# Variants of a minibinder against a Leptolyngbya boryana protein

The target was the uncharacterized 14.6 kDa protein in the sodA1 3' region of Leptolyngbya boryana. The site was a mostly helical surface with adjoining loops, bearing both nonpolar and charged side chains.

Target sequence: MQTLAQMDILVVDDDPDTRDLLRFMLEDEGAIVTVAPNAKEALSLLERELPKLLVSDVAMPEMDGFELIGRVRELPKGETLPAIALTAYAREEDRQAALRSGFNDYLTKPVDPLELIRLVQQYCLAFPPDA

Starting minibinder, 89 residues: SEVTIRIEFTGDDPEQLRQAVEWILRIAEYLGLEVKVTVKGDEVKITIEGLSPVSARGIRAWVFLIAQYLGLKVEVKIENGKVEIRVEE

All structures and outcomes were computed, and none was confirmed by experiment. Each step was made from, and compared with, the best design so far, called the parent.

Step 1. With lysine in place of Ala61, in the binder's second helix, predicted binding was weaker. Neither this variant nor the starting design could be placed reliably on the target, so no contacts explained the difference. The starting design remained the parent.

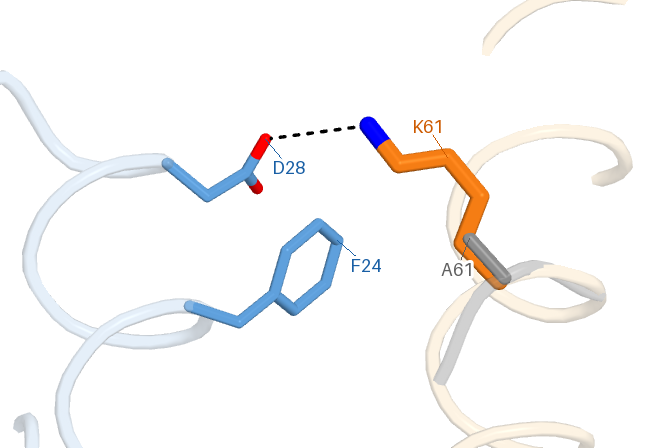
Lysine (orange) in place of binder Ala61 (gray), with target Phe24 and Asp28 (blue) and the parent superimposed on the variant's pose. Here and below, any dashes link polar atoms that lie close in one sampled model; a bond that most other predictions lack is treated as absent in the text.

Step 2. Proline in place of Val54 and isoleucine in place of Leu65, both in the second helix, made predicted binding far stronger. The binder now adopted a defined pose, with Ile65 against target Asp17 and Leu21 and Pro54 grazing target Phe24. Isoleucine's branching near the backbone may have fitted this surface better, and proline may have stiffened the start of the helix, but their contributions were not separated. Both were carried forward.

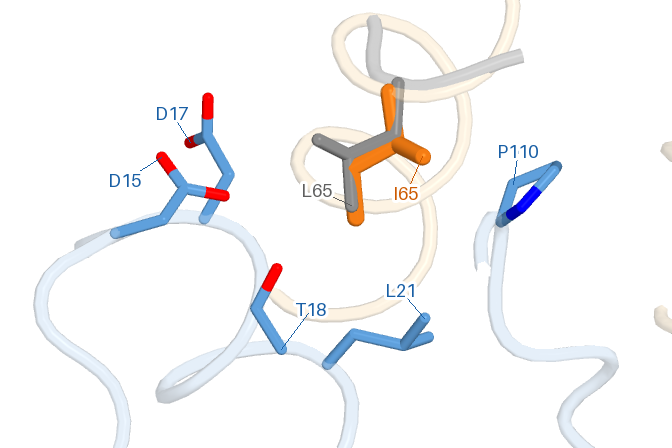
Isoleucine in place of binder Leu65, with target Asp15, Asp17, Thr18, Leu21 and Pro110.

Step 3. Histidine in place of Tyr30 and methionine in place of Tyr69 were predicted to destabilize the complex greatly. In the parent, Tyr30 of the first helix lay against target Met25 and Leu114 and hydrogen-bonded to Glu29, while Tyr69 of the second rested on target Pro110. The variant had no dependable pose and was dropped. Histidine's shorter reach or the loss of the ring at position 69 could have been responsible.

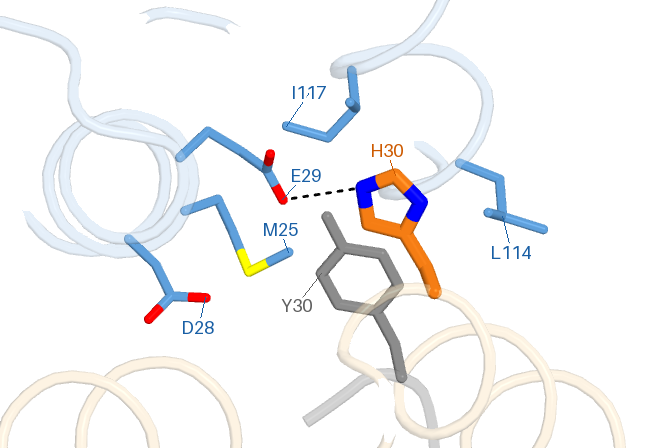
Histidine in place of binder Tyr30, with target Met25, Asp28, Glu29, Leu114 and Ile117.

Step 4. A variant with valine in place of Pro54 and tryptophan in place of Tyr69 was far less likely to bind, by the model. The parent's residues had met target Phe24 (lightly) and Pro110, respectively, whereas the variant's placement was uncertain. The larger ring may have fitted poorly, although losing proline could equally have mattered. The parent was retained.

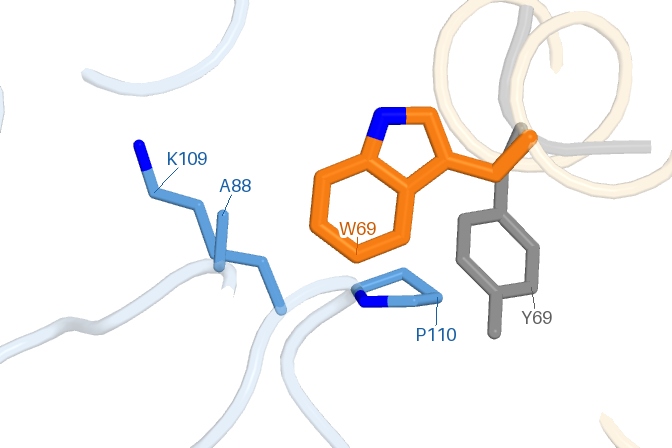
Tryptophan in place of binder Tyr69, with target Ala88, Lys109 and Pro110.

Step 5. Valine in place of Pro54, together with glutamate in place of Trp62, gave far weaker predicted binding. Trp62, in the second helix, had covered target Leu21, Pro110, Val111 and Pro113. Burying a carboxylate on this nonpolar patch would probably be costly, though the accompanying valine prevented firm attribution. No reliable pose emerged, and neither replacement was kept.

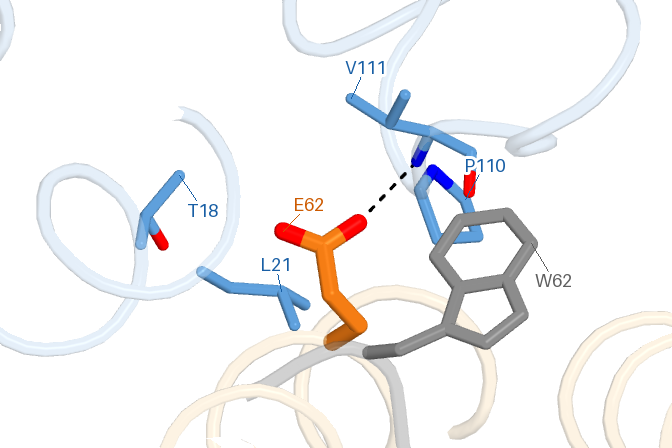
Glutamate in place of binder Trp62, parent superimposed, with target Thr18, Leu21, Pro110 and Val111.

Step 6. With methionine in place of Ser55, the binder was predicted to bind far more weakly. Ser55, in the second helix, had sat against target Phe24, but the variant could not be positioned with confidence. Methionine ordinarily suits an aromatic neighbour, so the contacts did not explain the loss. The parent stood.

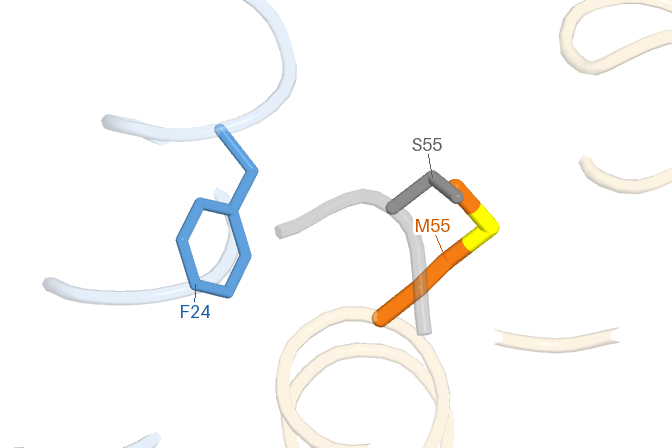
Methionine in place of binder Ser55, with target Phe24.

Step 7. Glutamine in place of Leu31 and valine in place of Pro54 left the design much less likely to bind, by the model. Leu31, in the first helix, had leaned on target Phe24, which Pro54 also brushed. The variant took a different pose, in which neither new residue kept a consistent target contact. A polar amide may have suited the phenyl ring poorly, but its effect was not isolated. The pair was discarded.

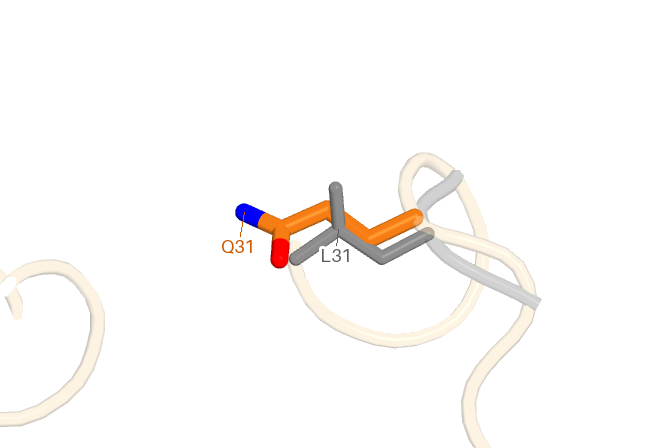
Glutamine in place of binder Leu31, parent superimposed, with no target residue near enough to draw.

Step 8. Methionine in place of Ser55 and arginine in place of Gln68 were predicted to stabilize the complex. Met55 lay against target Phe24, as serine had. Further along the second helix, Gln68 had made no lasting contact, whereas the longer, positively charged Arg68 formed salt bridges with target Asp15 and Asp17. Because methionine alone had fared badly in step 6, the gain was attributable to arginine, probably through this charge pairing. Both replacements entered the parent.

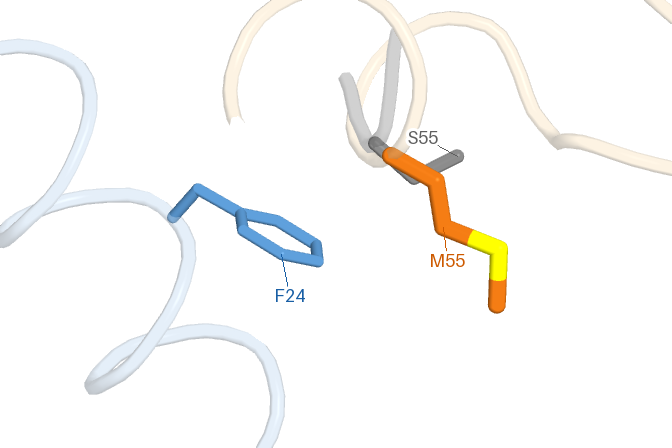
Methionine in place of binder Ser55, shown with target Phe24.

Step 9. With aspartate in place of Leu31 and leucine in place of Gly58, predicted binding was far weaker. Leu31 had contacted target Phe24, and Gly58, in the second helix, had just reached target Leu21 and Phe24. A charge beside the ring, or bulk where the helix approached the target closely, might explain why the variant lacked a settled pose. The parent was unchanged.

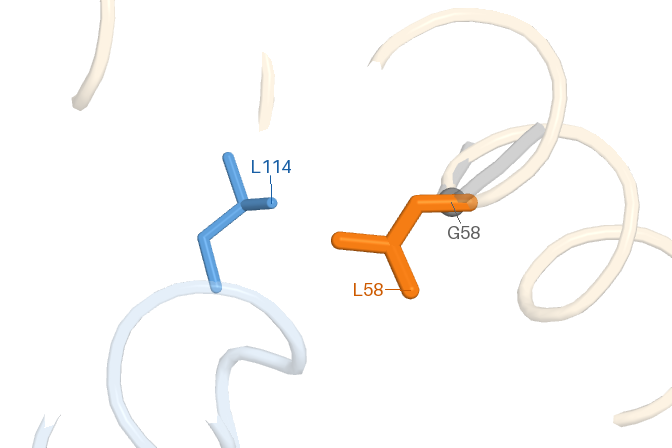
Leucine in place of binder Gly58, parent superimposed, with target Leu114.

Step 10. Threonine in place of Gly58 and aspartate in place of Ile65 were predicted to destabilize the complex severely. Ile65 had rested on target Asp17 and Leu21, where aspartate would presumably face a like charge and forfeit nonpolar packing. Threonine, polar and branched, may also have been ill suited beside target Leu21 and Phe24. The variant had no trustworthy pose and was set aside.

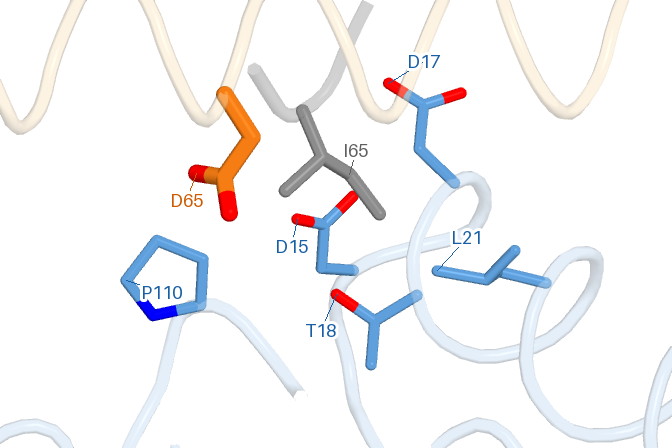
Aspartate in place of binder Ile65, with target Asp15, Asp17, Thr18, Leu21 and Pro110.

Step 11. Asparagine in place of Trp62 made the design far less likely to bind, by the model. The parent's indole ring had spanned target Leu21, Val111 and Pro113, and without it the pose became uncertain. Consistent with step 5, this single replacement suggested that the patch needed a large nonpolar partner. Tryptophan was kept.

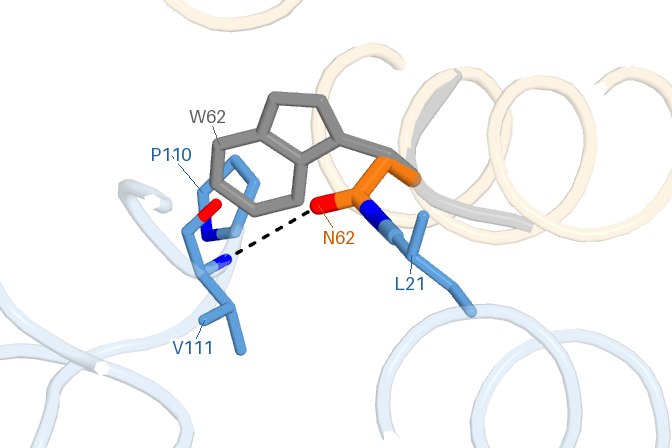
Asparagine in place of binder Trp62, parent superimposed, with target Leu21, Pro110 and Val111.

Step 12. A binder with lysine in place of Tyr30 and phenylalanine in place of Tyr69 was predicted to bind much more weakly. It could not be placed reliably and was not carried forward. Phenylalanine preserved the ring that had met target Pro110, whereas lysine lacked the one that had covered target Met25 and Leu114. Position 30 was therefore the likelier cause, although neither tyrosine was replaced alone.

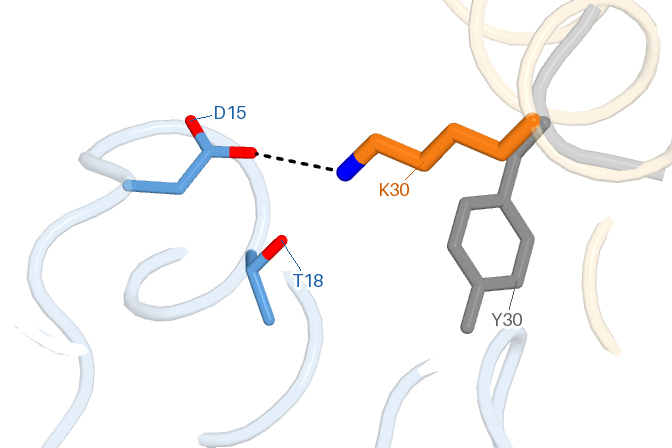
Lysine in place of binder Tyr30, parent superimposed, with target Asp15 and Thr18.

Step 13. With alanine in place of Gly58 and arginine in place of Phe64, both in the second helix, the binder was predicted to bind slightly more tightly. Ala58 settled against target Phe24, which glycine had only skimmed. Arg64 kept phenylalanine's contact with target Asp17 and added a salt bridge to it. Elsewhere, binder Tyr30 gained packing against target Ile117, and Pro54 against Phe24, while binder Ala61 lost target Asp20 and Ile65 lost Leu21. These exchanges may have limited the gain, which could not be assigned to either replacement. Both were retained.

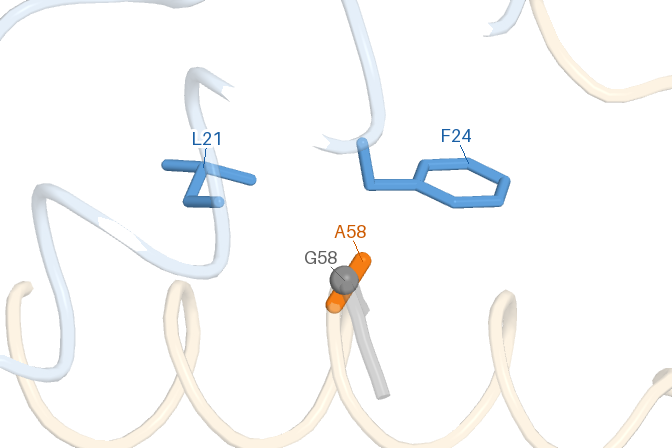
Alanine in place of binder Gly58, with target Leu21 and Phe24.

Step 14. Serine in place of Ala58 gave far weaker predicted binding. Serine still met target Phe24, but other contacts shifted. Binder Ile27 moved from target Met25 to Pro113 and Leu114, binder Met55 gained Met25 as Tyr30 lost it, and binder Arg26 lost Leu114. A hydroxyl in these nonpolar surroundings may have disturbed the packing, though the contacts did not readily explain so large an effect. Alanine was kept.

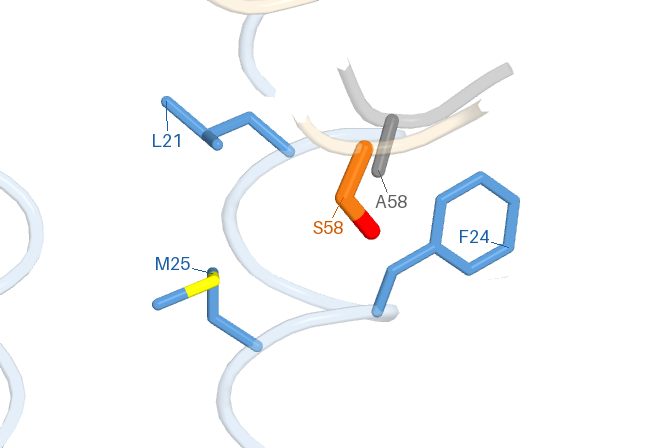
Serine in place of binder Ala58, with target Leu21, Phe24 and Met25.

The best design overall came from step 13 and differed from the start by Pro54, Met55, Ala58, Arg64, Ile65 and Arg68. It had a confidently modelled interface and was predicted to bind far more tightly than the starting design.

Final sequence: SEVTIRIEFTGDDPEQLRQAVEWILRIAEYLGLEVKVTVKGDEVKITIEGLSPPMARAIRAWVRIIARYLGLKVEVKIENGKVEIRVEE

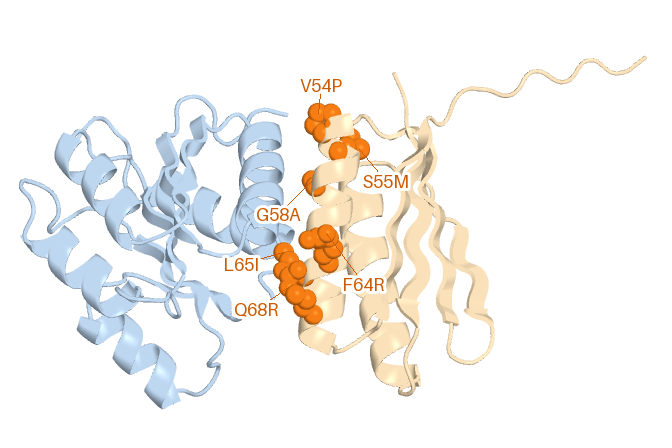
The final complex, with the target pale blue, the binder pale orange and the side chains that differ from the start as orange spheres.

The predictions favored two binder helices covering the target's nonpolar surface, with positive charge facing target Asp15 and Asp17. Arg68 was the best-supported source of that charge, joined by Arg64, with Ile65 packed alongside. Position 62 called for a large aromatic side chain over target Leu21 and the stretch from Pro110 to Pro113. Target Phe24 was best surrounded by binder Leu31, Pro54 and a small nonpolar residue at 58, while Met55 was tolerated only with Arg68. Tyrosines suited position 30, against target Met25, Glu29 and Leu114, and position 69, against Pro110. The evidence at 30, 31, 54, 64, 65 and 69 came only from paired replacements.

The predictions most clearly disfavored a small polar residue at 62 and serine at 58. With less certainty, they also argued against bulk at 58, acidic residues at 31, 62 or 65, and removal of Pro54 or either tyrosine.